# A nanobody against a Chloroflexota polyhydroxyalkanoic acid system protein

Our target is the polyhydroxyalkanoic acid system protein of a Chloroflexota bacterium: MLPKGNMQITRQHNRNKQQAKVWVDEKLVEMLAQFGDSVSDASHRWQGDTLEFAFRAGGLVSFRGTLAVSDSELRLELPFPFLAKGFEPRAADEVNKWLDENL

Our starting nanobody, numbered sequentially along the chain, is: QVQLVESGGGSVQAGGSLRLSCAASGVASRIIRTGWFRQAPGKQREFVAAINPEFETTYYADSVKGRFTITRDNAKNTMYLQMDSLKPEDTAVYYCNALVERKDDEEYYYWGQGTQVTVSS

The two are predicted to dock like this:
């Protein structure tokens, strides 16, 4: 059973695993410019081929998630806190749209 | 405790060069990545260049490729941005930013206070 409000997105990529990790790393830097004023306490850490990340949106709502990188797929998991559960479908749509345009 | 301070900004004519420095101070900590960003008045902050030693990669915004070079001096905990062939659209406040691994953590971003670069036509 998938938990309601736990955003899970899996997308295929056309790179090898190392190239995909570099691509993710580059996109994190680019997003820092775009969203750096809208989030706080941003952090990330690679644990092998999984990126663990965290941030606080609007100074209020904390998120903690993972992005696993394999030879063929990116798998994003982002649990939504109770206070933000209503926004999960919109966030999932925006993430998928962004991946359609950039991946 | 970790502080980033930019220097090297100033005014130059179009076609000129500047070299920005970003010095990090504080407890000896491992810098995971570092970069430069800029913001012109009334515009959104934009990425300029970054270096990630862990992946042995450098990244540049398309608008600066071939003109700007980011380098790092590990011994001095200092990052540099060499800016050549400057254009008036490069006019902005330039900020350095670093993701610094503290003793138990990998994950504090620090921003400098900015240095002004002005390019006259």
């Amino acid at each position: 059973m998938l938990p309601k409000g736990n955003m899970q997105i899996t997308r295929q990529h056309n790179r090898n695993k190392q190239q995909a990790k570099v691509w993710v790393d580059e996109k994190l830097v680019e997003m820092l410019a775009q969203f750096g004023d809208s989030v706080s306490d941003a952090s990330h850490r690679w644990q092998g081929d999984t990126l663990e990340f965290a941030f606080r949106a609007g100074g209020l709502v904390s998120f903690r998630g993972t992005l696993a990188v394999s030879d063929s797929e990116l798998r994003l998991e982002l649990p939504f806190p109770f206070l933000a559960k209503g926004f999960e479908p919109r966030a999932a749509d925006e993430v998928n749209k962004w991946l359609d345009e950039n991946l | 405790q970790v502080q980033l301070v930019e220097s090297g900004g100033g005014s130059v004519q179009a076609g000129g060069s500047l070299r920005l420095s970003c010095a990090a101070s504080g407890v000896a900590s491992r810098i995971i990545r570092t970069g430069w960003f800029r913001q012109a008045p009334g515009k959104q902050r934009e990425f300029v260049a970054a270096i990630n030693p862990e992946f042995e990669t450098t990244y540049y915004a398309d608008s600066v490729k071939g003109r700007f070079t980011i380098t790092r001096d590990n011994a001095k905990n200092t990052m540099y941005l060499q800016m050549d062939s400057l254009k008036p659209e490069d006019t902005a406040v330039y900020y350095c930013n670093a993701l610094v691994e503290r003793k138990d953590d990998e994950e504090y971003y620090y921003w400098g206070q900015g240095t002004q670069v002005t390019v006259s036509s």

Every structure and binding change we discuss is a model's prediction rather than an experimental observation.

## E101L/E107H

With E101L/E107H, predicted affinity decreases sharply. Both glutamates belong to the binder's CDR3. Glu101 has no lasting contact, and Glu107 only grazes the target's Ala42, Ser43 and His44. The variant cannot be placed reliably on the target, which such sparse contacts do not explain. The starting design remains our incumbent, the best so far.

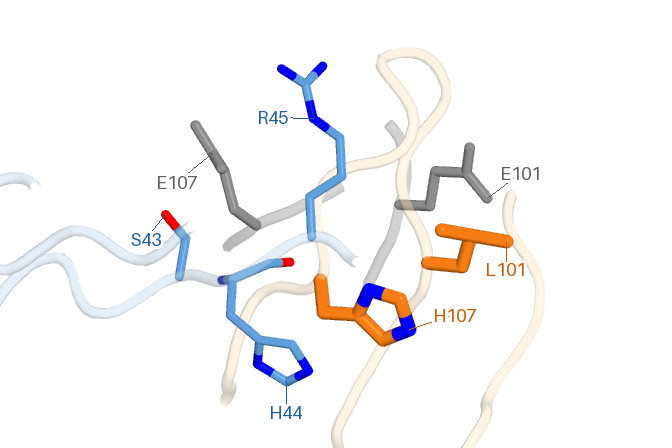
E101L/E107H near target Ser43, His44 and Arg45, with old side chains gray, new ones orange and target residues blue. Only one of the repeated predictions is pictured each time, with dashes for its possible hydrogen bonds; the discussion ignores those that don't recur across predictions.

## T34Q/F55D/E106R

T34Q/F55D/E106R improves predicted binding. Position 34, in CDR1, makes no steady contact either way. In CDR2, Asp55 gives up the phenylalanine's packing against target Lys21, Val22, Asp25 and Trp46. In CDR3, however, Arg106 reaches the target where glutamate did not. It lies along the strand from Ser43 to Arg45, hydrogen-bonds to Ser43 and forms a salt bridge with Glu52, despite the nearby positive charges of target Arg45 and Arg64.

The binder also shifts. Its Glu107 gains hydrogen bonds to target His44, one between backbones, while its Arg33 loses a salt bridge to Asp25 and some framework packing disappears. Better engagement of the strand plausibly outweighs those losses, though we cannot credit one mutation. All three carry forward.

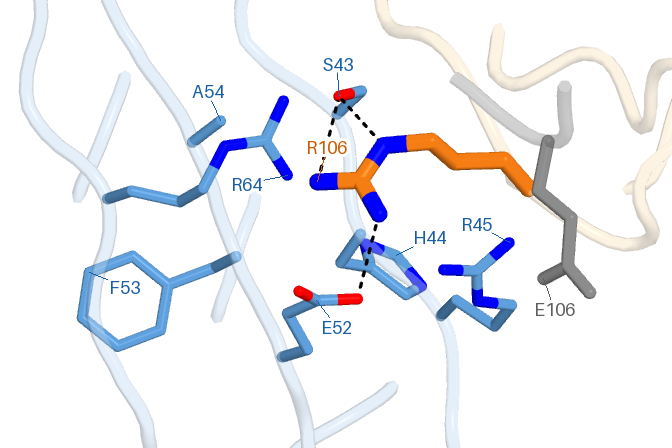
E106R with target Ser43 to Arg45, Glu52 and Arg64.

## R33I/R106L/Y109W

Predicted binding is greatly reduced by R33I/R106L/Y109W. In the incumbent, CDR1's Arg33 hydrogen-bonds to the backbone of target Asp25, and Arg106 holds the strand. CDR3's Tyr109 packs between helix residues Val29 and Leu32 on one side and Ala42 and His44 on the other, pairing its backbone with Ala42. Aliphatic side chains cannot supply the arginines' polar bonds, and tryptophan is bulkier than tyrosine. Any of these could matter, but there is no dependable pose to inspect.

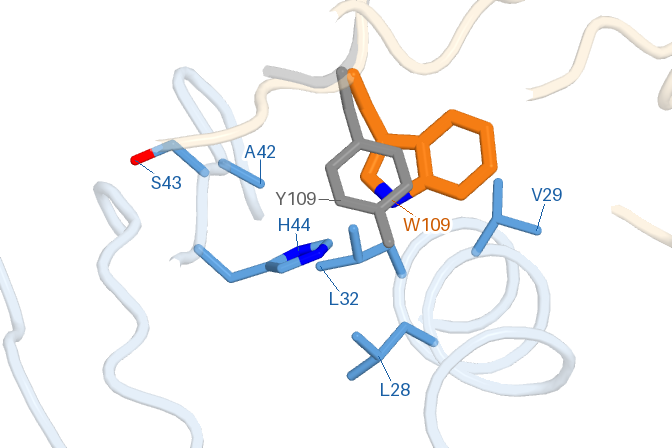
Y109W, superposed on the incumbent's pose, among target Leu28, Val29, Leu32 and Ala42 to His44.

## T57S/R102G

For T57S/R102G, predicted affinity increases. Neither position 57 in CDR2 nor position 102 in CDR3 touches the target steadily, before or after, so contacts offer no explanation. Glycine might let the loop settle more easily, but that is conjecture. This variant becomes the incumbent.

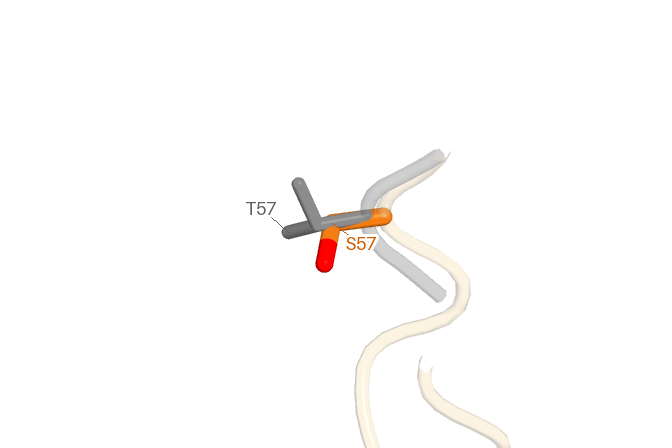
T57S, with no target residue near enough to draw.

## T58I/D105G/E107Y

T58I/D105G/E107Y reduces predicted binding. Position 58, in CDR2, stays off the target. In CDR3, Gly105 loses most of the aspartate's packing on target Arg45. Tyr107 keeps the backbone bond and packing with His44 but drops the glutamate's additional hydrogen bond, and binder Leu99 also loses touch with His44. A looser hold on the strand may be the cost, and the incumbent stays.

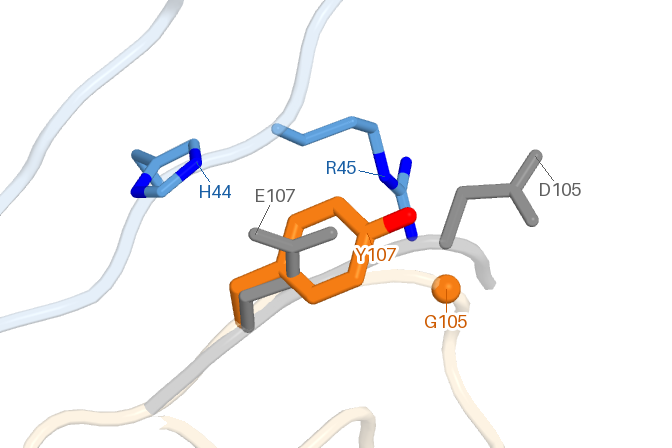
E107Y and D105G beside target His44 and Arg45.

## R33A/Y108A/Y109R

With R33A/Y108A/Y109R, we see a large decrease in predicted affinity. The alanines remove the side chains that bond to target Asp25 and, from CDR3 position 108, rest on Ser43. Arginine replaces the ring of Tyr109 with a charge beside a largely hydrophobic patch. That seems a poor match, although no convincing pose emerges to show it.

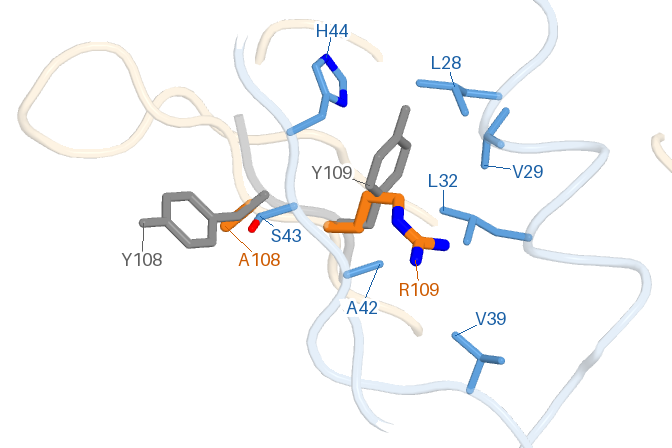
Y109R and Y108A, superposed on the incumbent's pose, near target Val29, Leu32 and Ala42 to His44.

## D104R/Y108H/Y109N

D104R/Y108H/Y109N also leaves predicted binding much reduced. CDR3's Asp104 only brushes target Arg45, but arginine here could bring like charges together. Both tyrosines give way to smaller polar residues, and asparagine probably cannot span helix and strand as Tyr109 does. The model again finds no reliable placement.

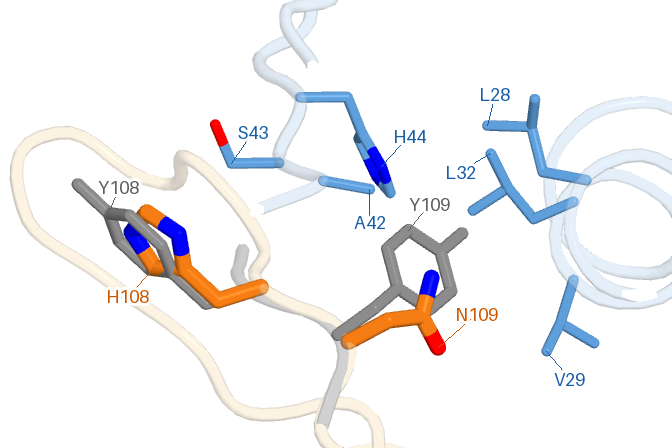
Y109N and Y108H, superposed on the incumbent's pose, near target Val29, Leu32 and Ala42 to His44.

## L99I/D105G/E107Y

Predicted binding is essentially unchanged with L99I/D105G/E107Y. Gly105 and Tyr107 behave as they did alongside T58I. In CDR3, Ile99 trades leucine's packing on target His44 for a faint contact with Val29, and binder Tyr109 adds packing on Ser43. The shared pair thus fares better with L99I than with T58I, but the incumbent stands.

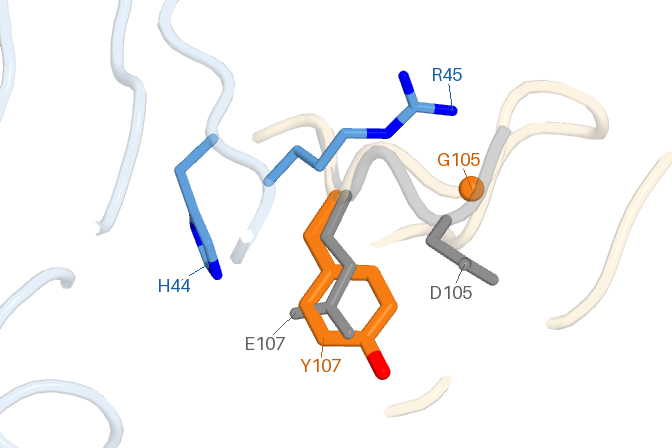
E107Y and D105G next to target His44 and Arg45.

## D104Y/R106Y/E107H

Predicted affinity decreases for D104Y/R106Y/E107H. Tyr104 and Tyr106 both gain hydrogen bonds to target Arg45, and His107 keeps the backbone pairing with His44, though not the glutamate's extra bond. Meanwhile, position 106 loses its contacts with Ser43, His44 and Glu52. The new bonds apparently do not repay the broader hold they replace.

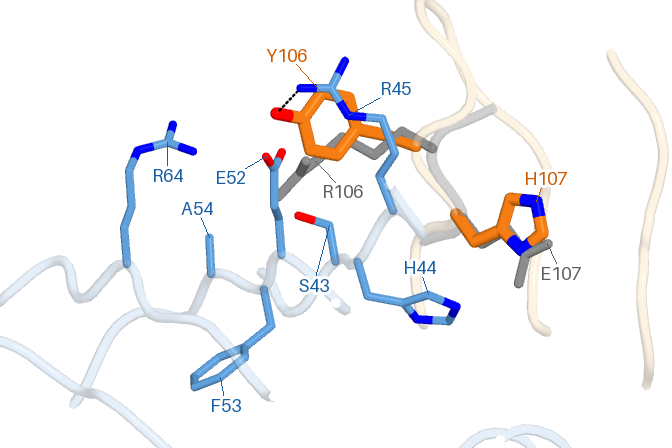
R106Y and E107H with target Ser43 to Arg45, Glu52 and Arg64.

## I32T/L99I/E107Y

With I32T/L99I/E107Y, predicted binding is improved. Position 32, in CDR1, has no steady contact in either form. Ile99 now packs properly on target Val29, a good hydrophobic match, while Tyr107 preserves the backbone bond and packing with His44. Elsewhere, binder Arg33 bonds to the backbone of target Glu26, framework Gln44 bonds to Glu94, and Tyr109 reaches Leu28.

L99I/E107Y brought no gain alongside D105G, so keeping Asp105, adding Thr32, or both may matter. All three mutations enter the incumbent, in which Arg106 no longer bridges to Glu52.

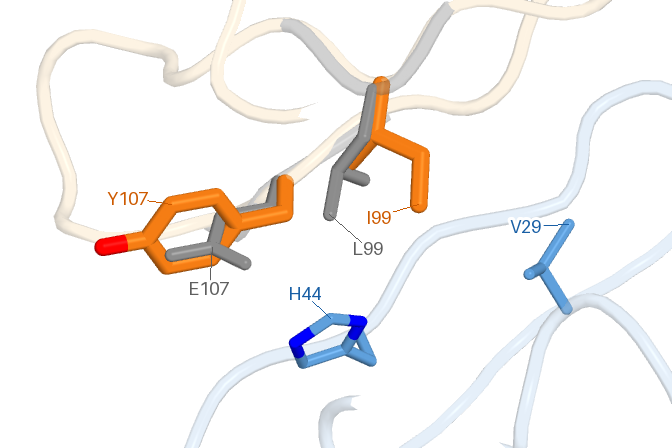
E107Y and L99I with target Val29 and His44.

## Y59M/R106K/Y108W

Y59M/R106K/Y108W decreases predicted affinity. Met59, in CDR2, loses a marginal contact with target Glu26, while Trp108 extends its packing from Ser43 to Asp41. Lys106 keeps the positive charge but only packs on Ser43, without arginine's hydrogen bond or its contacts with His44 and Arg45. Binder Gln44 also releases Glu94. We can infer that charge alone may not suffice at 106.

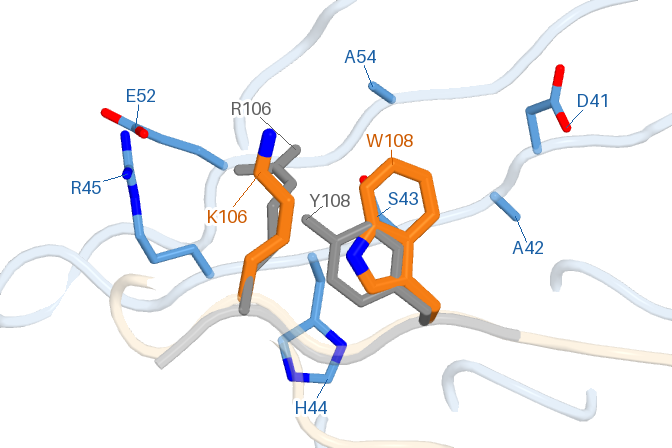
R106K and Y108W along target Asp41 to Arg45.

## D105E/R106N/Y109L

Predicted affinity drops steeply with D105E/R106N/Y109L. The first mutation lengthens a side chain that only skims target His44 and Arg45. Asparagine has less reach along the strand than Arg106. Leucine stays hydrophobic but lacks the ring and hydroxyl of Tyr109, which in this incumbent also hydrogen-bonds to His44. Without a trustworthy pose, these remain possible causes.

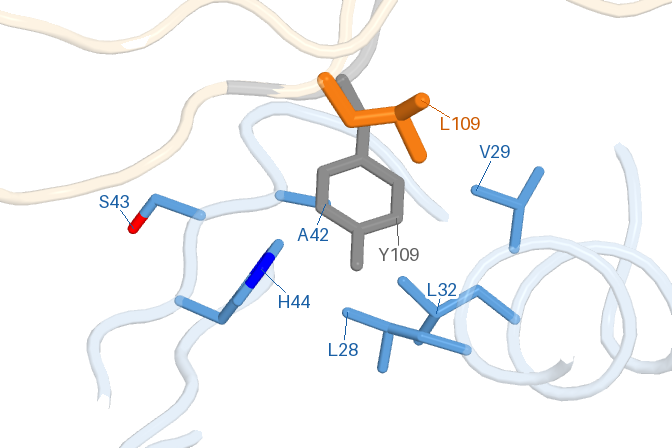
Y109L among target Leu28, Val29, Leu32 and Ala42 to His44.

## Y107L/Y109R

For Y107L/Y109R, predicted binding is heavily reduced. Both rings that pack on target His44 are gone, and a charge again replaces the tyrosine facing Leu28 and Val29. The variant has no well-defined pose, consistent with those rings helping to seat CDR3.

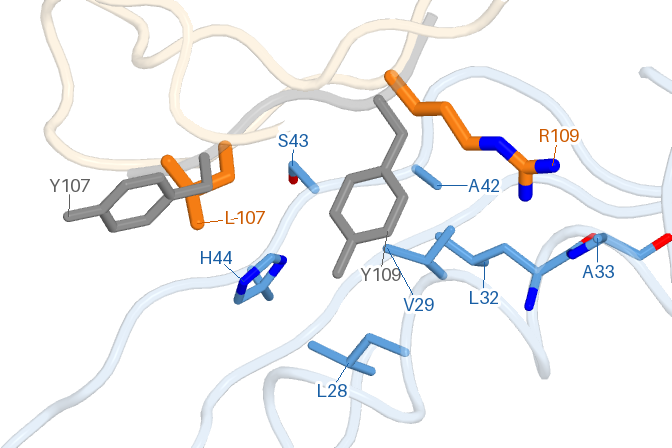
Y109R and Y107L near target Leu28, Val29, Leu32 and Ala42 to His44.

## Y59N/Y107L/Y109R

Y59N/Y107L/Y109R likewise gives a large decrease in predicted affinity and an uncertain placement. Tyr59 hardly reaches target Glu26, and changing it to asparagine does not rescue the two CDR3 mutations, which were already damaging without it.

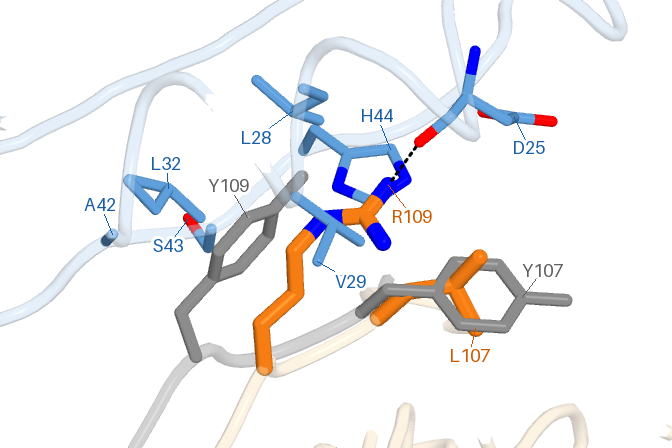
Y109R and Y107L with target Asp25, Leu28, Val29, Leu32 and Ala42 to His44.

## R106Q/Y108W/Y109F

With R106Q/Y108W/Y109F, predicted binding is strongly reduced, and this time we have contacts to compare. Phe109 keeps the tyrosine's packing and backbone bond and adds target Leu32, but loses the hydrogen bond to His44. Gln106 packs only on Arg45, Trp108 again covers Asp41 and Ser43, and binder Gln44 loses Glu94. Extra packing seems unable to offset the missing polar bonds.

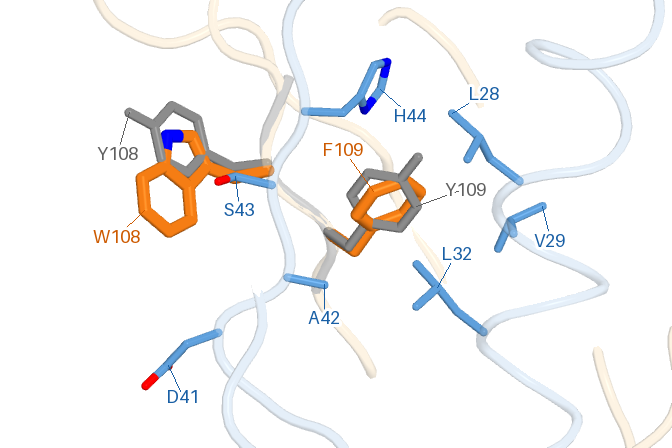
Y109F and Y108W near target Leu28, Val29, Leu32 and Asp41 to His44.

## Y59E/R106H/Y109W

Y59E/R106H/Y109W lowers predicted affinity substantially. Glu59 forms a salt bridge with target Lys27 but sits near the like charges of Glu26 and Glu30. His106 retains only packing on Arg45. Trp109 keeps both hydrogen bonds and swaps Ser43 and His44 packing for Leu32, while binder Gln44 again loses Glu94. Repulsion and reduced coverage of the strand may both contribute.

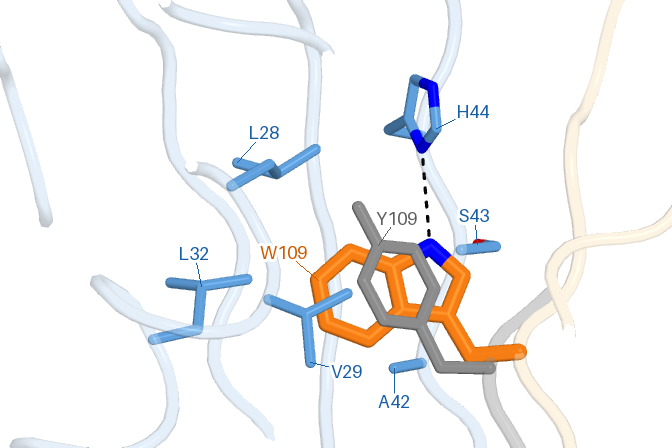
Y109W among target Leu28, Val29, Leu32 and Ala42 to His44.

## R106Y/Y107I/Y108R

Predicted binding is much reduced with R106Y/Y107I/Y108R. Ile107 and Arg108 keep their predecessors' contacts. Tyr106 packs on target His44 and Arg45 and bonds to the latter, but abandons Ser43. Binder Asp105 gains packing on Arg45, yet Arg33, framework Phe37 and Gln44 lose their contacts with target Glu26, Glu30 and Glu94, respectively. Tyr109 is untouched here, suggesting that its neighbors also help position the whole binder.

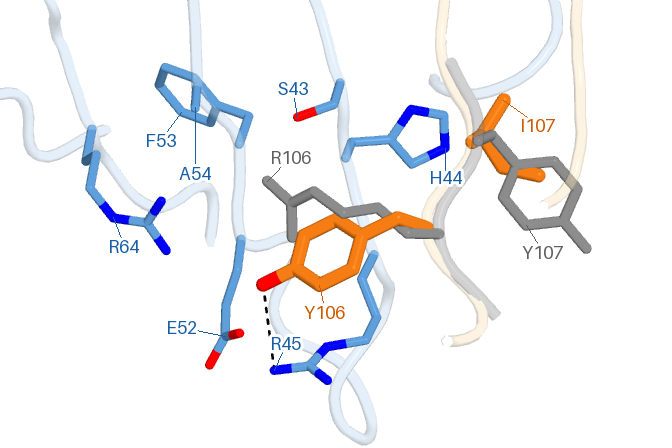
R106Y and Y107I with target Ser43 to Arg45, Glu52 and Arg64.

## The resulting design

Our best design carries I32T/T34Q/F55D/T57S/L99I/R102G/E106R/E107Y. Its interface is modelled with confidence, and its predicted affinity is far higher than at the start.

Its sequence is: QVQLVESGGGSVQAGGSLRLSCAASGVASRITRQGWFRQAPGKQREFVAAINPEDESTYYADSVKGRFTITRDNAKNTMYLQMDSLKPEDTAVYYCNAIVEGKDDRYYYYWGQGTQVTVSS

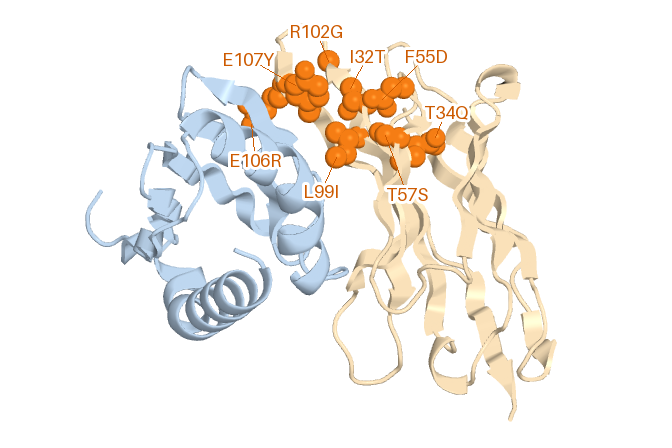
The final complex, with the target pale blue, the binder pale orange and mutated side chains as orange spheres.

## What this target wants

The predictions favor a CDR3 that runs along target Ala42 to Arg45, with backbone hydrogen bonds from binder positions 107 and 109. At 109 they favor tyrosine, which packs on the helix at Leu28 and Val29 while bonding to His44. At 106 they favor arginine, long enough to follow the strand and bond to Ser43. Every variant replacing either residue fares worse, although always with other mutations present. Tyr108 rests on Ser43, and position 107 keeps its backbone pairing with several different side chains.

Against the helix, the predictions favor hydrophobic residues: binder Ile99, Phe37, Phe47 and Trp111 together cover target Val29, Glu30 and Ala33. Polar residues complete the interface, with binder Arg33 meeting target Glu26 and Glu30, binder Arg45 meeting Asp37, and binder Gln44 meeting Glu94. The original CDR2 contacts appear dispensable.

On this evidence, we should avoid small or charged residues at 109, replacements at 106 that give up the bond to Ser43, and probably an acid near target Glu26 and Glu30.